The target is the DUF3718 domain-containing protein from Ferrimonas balearica.

Target sequence: MKAVALTAMISLGFIATSQAASVEFVPQDRSTATKLCIAAATMKPMQLRQAIKHQGLTEQSAVRAIDCNDENIATFAARYNPDRRSVRRLGVYAPQGTVTIQEQAQTHSDTPVVIALTGRYR

Starting minibinder sequence: SPAADLRFFERVRRRVERMSPSEGVETLERTLRQLVRNGAPEALLMRVFGLMDKVQELDEAARAQ

Every structure and every effect on binding described here is computed, not measured.

The first variant carries Glu57Asp in the binder's third helix, where the glutamate lies against target Arg85 and forms a salt bridge with it. Predicted binding is improved over the starting design, and this variant becomes the reference, the design on which further substitutions are made and judged. The aspartate keeps the salt bridge, and binder Glu60 now pairs with Arg85 too. Elsewhere, binder Glu29 settles against target Arg88, while binder Arg33 and Asp53 give up some contact. The shorter acid may let Arg85 be shared more easily between negative charges.

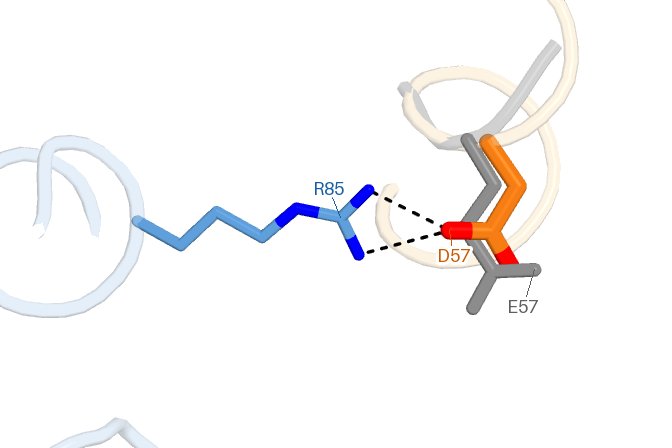
Glu57Asp beside target Arg85, with the old binder laid onto the new pose, the old side chain in gray, the new one in orange and the target in blue. Here and below, any dashes link polar atoms that lie close in one sampled model; the text counts only contacts that most of the models share.

Phe49Tyr adds a hydroxyl to a third-helix ring that rests against target Arg89, Val92 and Tyr93. The predicted effect is strongly negative. The variant cannot be placed reliably on the target, so its contacts offer no explanation. Possibly the site has no room for a polar group at the far tip of the ring.

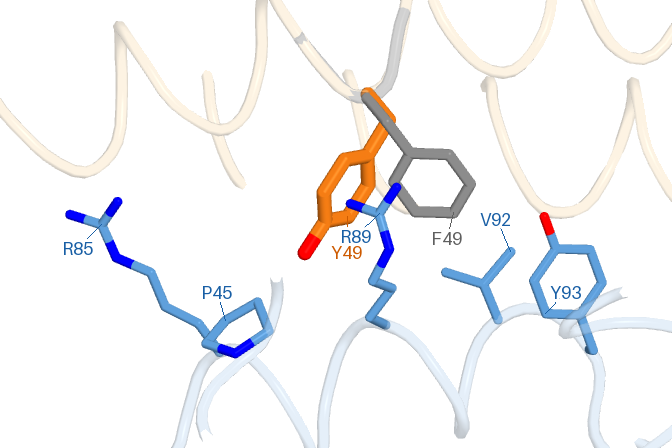
Phe49Tyr laid onto the reference pose, with target Pro45, Arg85, Arg89, Val92 and Tyr93.

Phe49Gly takes the same ring away from target Arg89, Val92 and Tyr93. Predicted binding is greatly reduced. The glycine makes only a backbone hydrogen bond to Arg89, and new contacts from binder Glu42 to target Thr58 and binder Met52 to Arg89 do not compensate. The likely costs are the lost ring packing and glycine's tendency to loosen a helix.

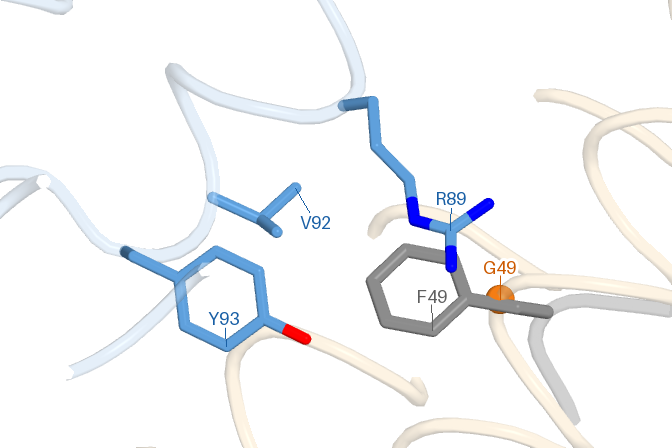
Phe49Gly with target Arg89, Val92 and Tyr93.

In the binder's second helix, Val36Ala trims a side chain that touches target Tyr93. Predicted binding is essentially unchanged, and the reference keeps valine. Alanine still reaches Tyr93, which suggests that a small nonpolar contact is enough here and that valine's extra methyl groups add little.

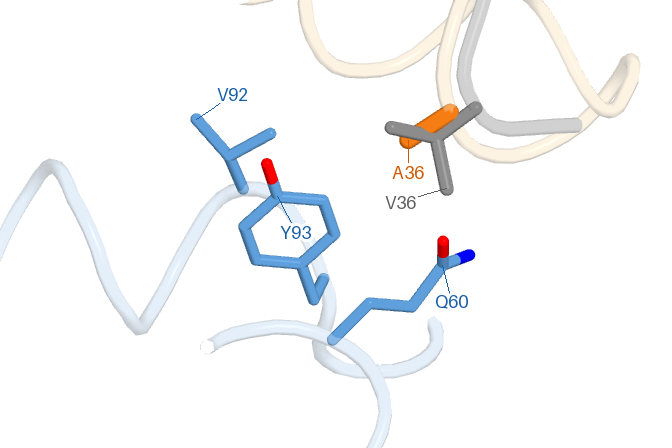
Val36Ala near target Gln60, Val92 and Tyr93.

Glu29Trp, also in the second helix, replaces an acid that lies along target Arg88 and pairs with its charge. The substitution is expected to reduce affinity sharply. Tryptophan hydrogen-bonds to the backbone of Arg88 and spreads over target Arg88, Gly91 and Ile101, and binder Arg33 and Gln56 gain contacts as well. However, the salt bridge to Arg88 is gone, as is the one between binder Glu60 and target Arg85. Charge pairing seems to be worth more here than a broader contact surface.

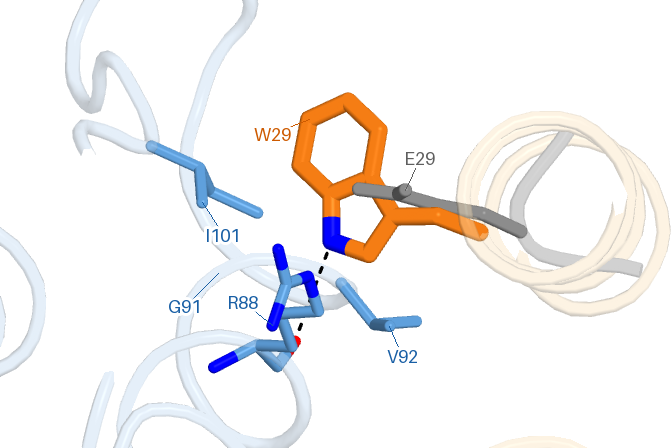
Glu29Trp among target Arg88, Gly91, Val92 and Ile101.

Asp53Lys reverses the charge of a third-helix residue that only grazes target Arg85 and Arg89 in the reference. It is predicted to impair binding severely. No dependable arrangement of the complex emerges, but repulsion between the lysine and those arginines is a plausible cause. Charges act at a distance, so a residue can matter even when it makes little direct contact.

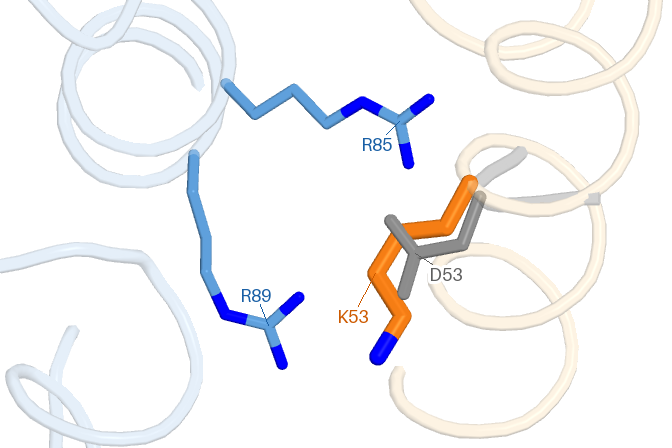
Asp53Lys superimposed on the reference pose, beside target Arg85 and Arg89.

Asp57Asn exchanges the binder acid paired with target Arg85 for an amide of nearly the same size. Predicted binding is reduced. Asparagine hydrogen-bonds to Arg85 in place of the salt bridge, and binder Glu60 loses its own bridge to that arginine. Binder Glu29 also packs less against target Arg88, although binder Arg33 regains target Ala94 and Gln96. Since the side chain's shape hardly changes, the negative charge is probably what counts at position 57.

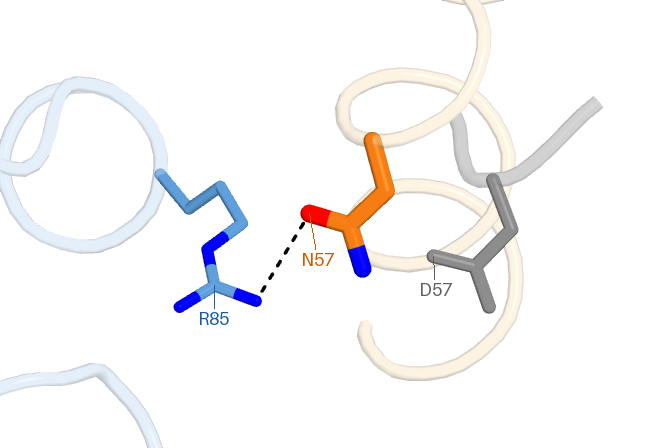
Asp57Asn next to target Arg85.

Arg33Ser shortens a second-helix residue that hydrogen-bonds to the backbone of target Gly91 and leans on target Val92. The predicted effect is negative and large. The model gives no trustworthy placement for this variant. Serine is presumably too short either to reach the target's backbone or to cover the valine.

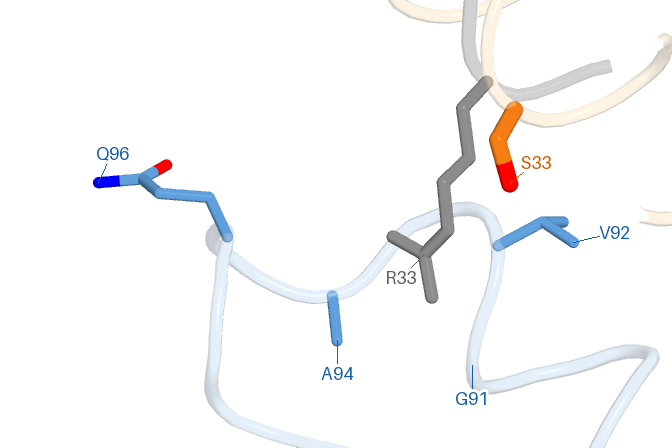
Arg33Ser with target Gly91, Val92, Ala94 and Gln96.

Asp53Tyr puts an aromatic ring where the binder's aspartate lightly brushes target Arg85 and Arg89. Predicted binding falls far below that of the reference. The tyrosine lies against target Pro45 and Arg85 and hydrogen-bonds to Arg89, but binder Asp57 and Glu60 both lose their salt bridges to Arg85. The ring appears to gain its contacts at the expense of the neighboring charge pairs, besides removing a negative charge itself.

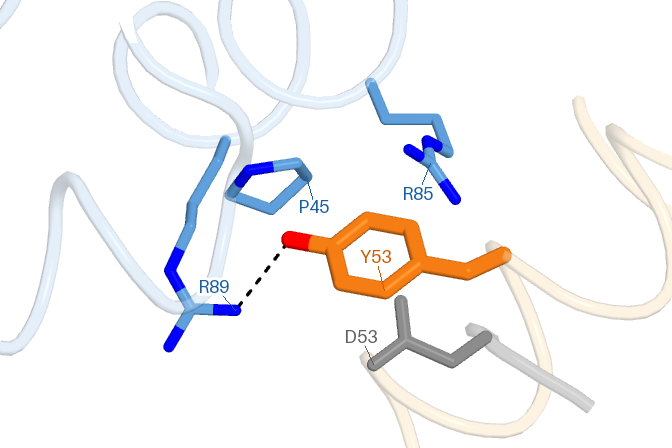
Asp53Tyr among target Pro45, Arg85 and Arg89.

With Arg33Glu, an acid replaces the binder arginine that contacts target Val92 and the backbone of target Gly91. Affinity is expected to drop steeply. The bound position is too uncertain for contacts to be read. Chemically, glutamate cannot donate a hydrogen bond to a backbone carbonyl as arginine can, which may explain why an acid does not suit this spot despite the target's many arginines.

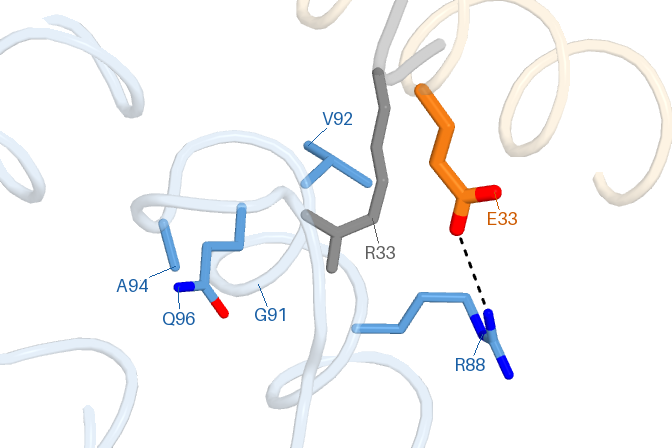
Arg33Glu with target Arg88, Gly91, Val92, Ala94 and Gln96.

Met46Glu introduces an acid in the binder's third helix, where methionine rests on target Arg49. The substitution is predicted to improve binding, and it joins Glu57Asp in the reference. Glutamate preserves the packing on Arg49 and forms salt bridges with both that residue and target Arg89. Binder Arg33 also recovers its contacts with target Ala94 and Gln96, while binder Glu29 packs less against target Arg88. The new charge pairs probably outweigh any repulsion from target Glu59, which lies close by.

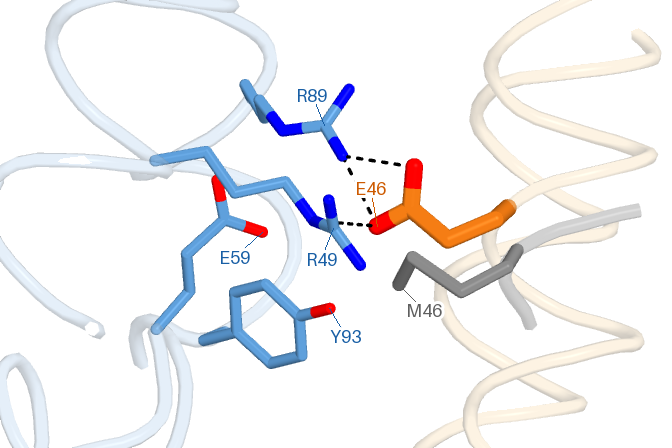
Met46Glu with target Arg49, Glu59, Arg89 and Tyr93.

Glu42Leu, one turn earlier in the same helix, places a nonpolar side chain where glutamate forms a salt bridge with target Arg49. The predicted effect is negative. Leucine finds no consistent partner on the target, and a new bridge between binder Glu60 and target Arg84 does not make up the difference. The acid at position 42 thus seems useful even with binder Glu46 engaging the same arginine.

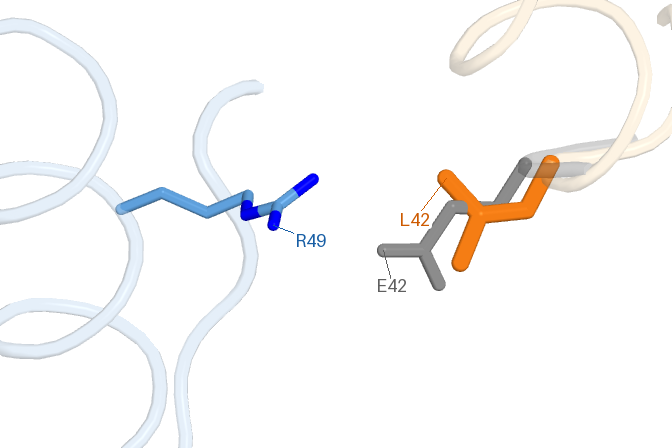
Glu42Leu near target Arg49.

Asp53Glu adds a methylene group to a binder acid that by now makes only glancing contact with target Arg85. It is expected to enhance affinity, and the reference takes it on alongside Glu57Asp and Met46Glu. The glutamate fits against target Pro45 and Arg85, with no contacts lost elsewhere. Its longer reach likely supplies packing while keeping a negative charge near the arginines, a combination that neither lysine nor tyrosine offers.

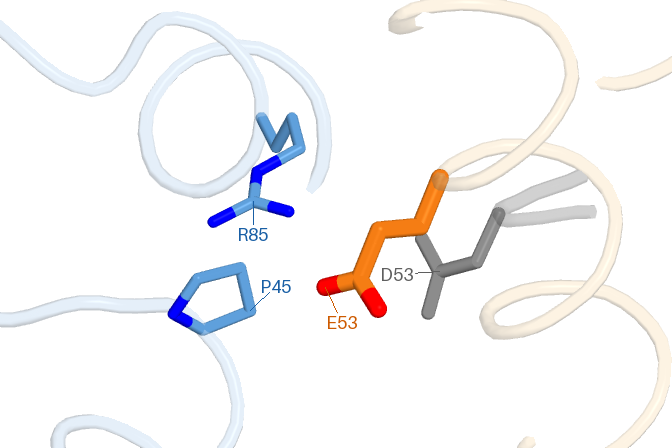
Asp53Glu beside target Pro45 and Arg85.

Phe49His brings a smaller, more polar ring to the binder position that sits against target Arg89, Val92 and Tyr93. Predicted binding stays about level, so phenylalanine remains in the reference. Histidine keeps contact with Arg89 and Tyr93 and hydrogen-bonds to the latter, but no longer touches Val92. Binder Glu53 gains a salt bridge to target Arg89 as binder Glu42 loses its bridge to target Arg49. These trades may roughly cancel, and the results with tyrosine and glycine also point to a site that suits a compact ring.

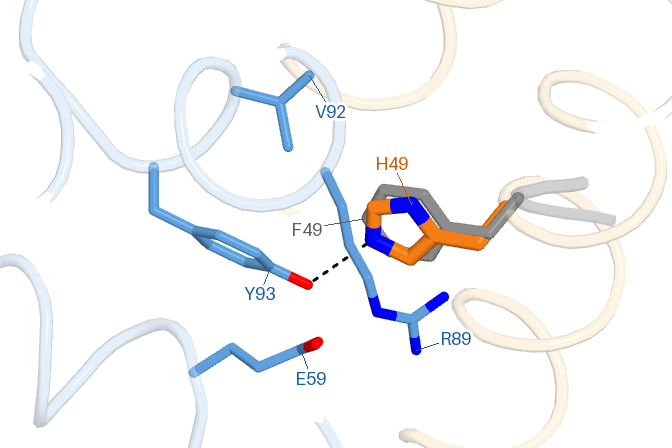
Phe49His among target Glu59, Arg89, Val92 and Tyr93.

Arg33Met substitutes a long, uncharged side chain for the binder arginine, which in this reference hydrogen-bonds to the backbone of target Gly91 and Ala94 and lies against target Val92 and Gln96. Predicted binding is reduced. Methionine only skims Gly91 and Val92, although binder Glu53 gains a salt bridge to target Arg89. Taken with serine and glutamate, this suggests that the position needs hydrogen-bond donors as well as length.

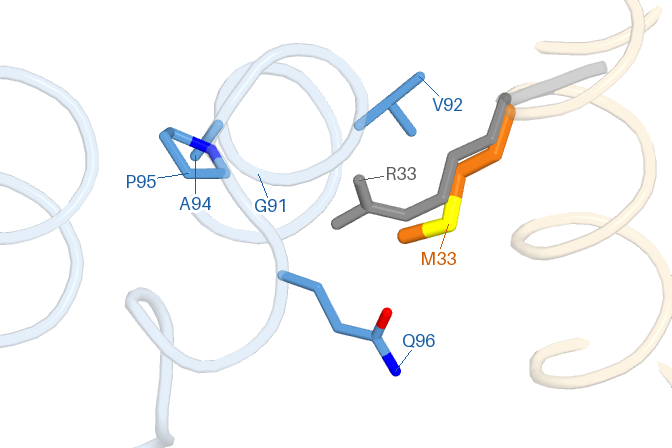
Arg33Met with target Gly91, Val92, Ala94, Pro95 and Gln96.

Glu53Pro replaces the binder glutamate lying against target Pro45 and Arg85. It is predicted to impair binding heavily. The modelled complex is too unreliable to show why. Proline lacks the backbone hydrogen-bond donor that a helix depends on, so it probably distorts the third helix in addition to removing the charge.

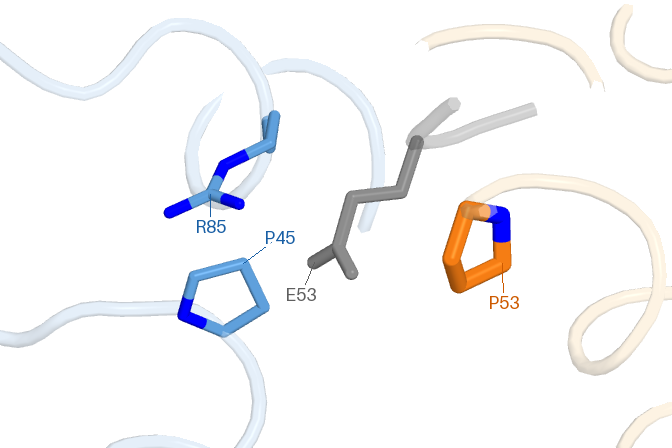
Glu53Pro near target Pro45 and Arg85.

Glu53Tyr sets an aromatic ring in place of that same glutamate, in contact with target Pro45 and Arg85. The substitution is expected to reduce affinity, and glutamate stays. Tyrosine touches both residues and hydrogen-bonds to target Arg89, but binder Asp57 loses its salt bridge to Arg85 and binder Met52 loses contact with target Arg88. As in the earlier tyrosine variant at this position, a bulky neutral ring seems to disturb the charge pairing around Arg85.

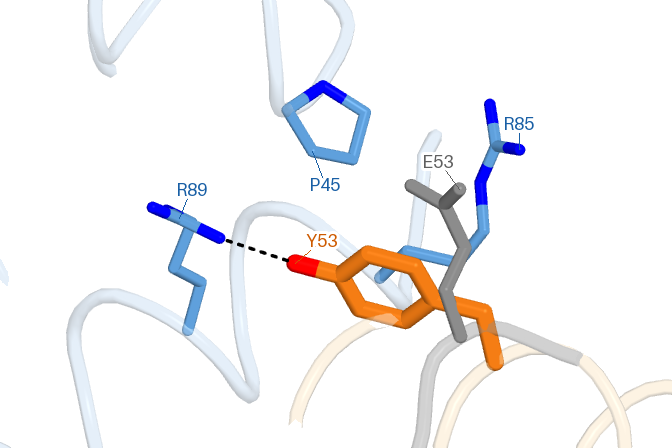
Glu53Tyr with target Pro45, Arg85 and Arg89.

The best design overall combines Met46Glu, Asp53Glu and Glu57Asp. Its predicted binding is greatly improved over the start, and its interface is modelled with confidence.

Final sequence: SPAADLRFFERVRRRVERMSPSEGVETLERTLRQLVRNGAPEALLERVFGLMEKVQDLDEAARAQ

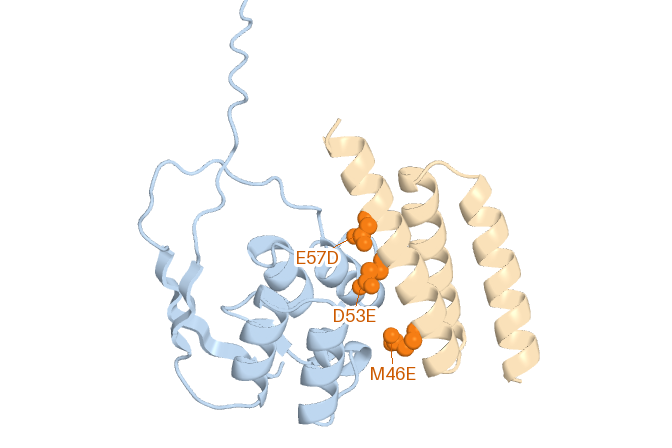
The whole final complex, with the target in pale blue, the binder in pale orange and the side chains changed by Met46Glu, Asp53Glu and Glu57Asp as orange spheres.

For this target, the predictions favor a binder whose second and third helices present acids to the target's arginines. Binder Glu29 pairs with target Arg88, Glu42 with target Arg49, Glu46 with target Arg49 and Arg89, and Asp57 with target Arg85, while binder Glu53 lies against target Pro45 and Arg85. Length matters along with charge, since glutamate is preferred at position 53 and aspartate at 57. Binder position 33 instead favors arginine, which reaches the backbone of target Gly91 and Ala94.

The predictions also favor a compact ring at binder position 49, either phenylalanine or histidine, against target Arg89 and Tyr93. Valine or alanine serves at position 36. Binder Val25, Leu32, Met52 and Gln56 contact the target too, but their preferences are untested. The changes to avoid are removing the negative charge at 29, 42, 53 or 57, giving up the long hydrogen-bond donor at 33, and placing tyrosine or glycine at 49. Lysine and proline are especially unfavorable at 53, and large aromatic side chains at 29 or 53 lower predicted binding even though they make new contacts.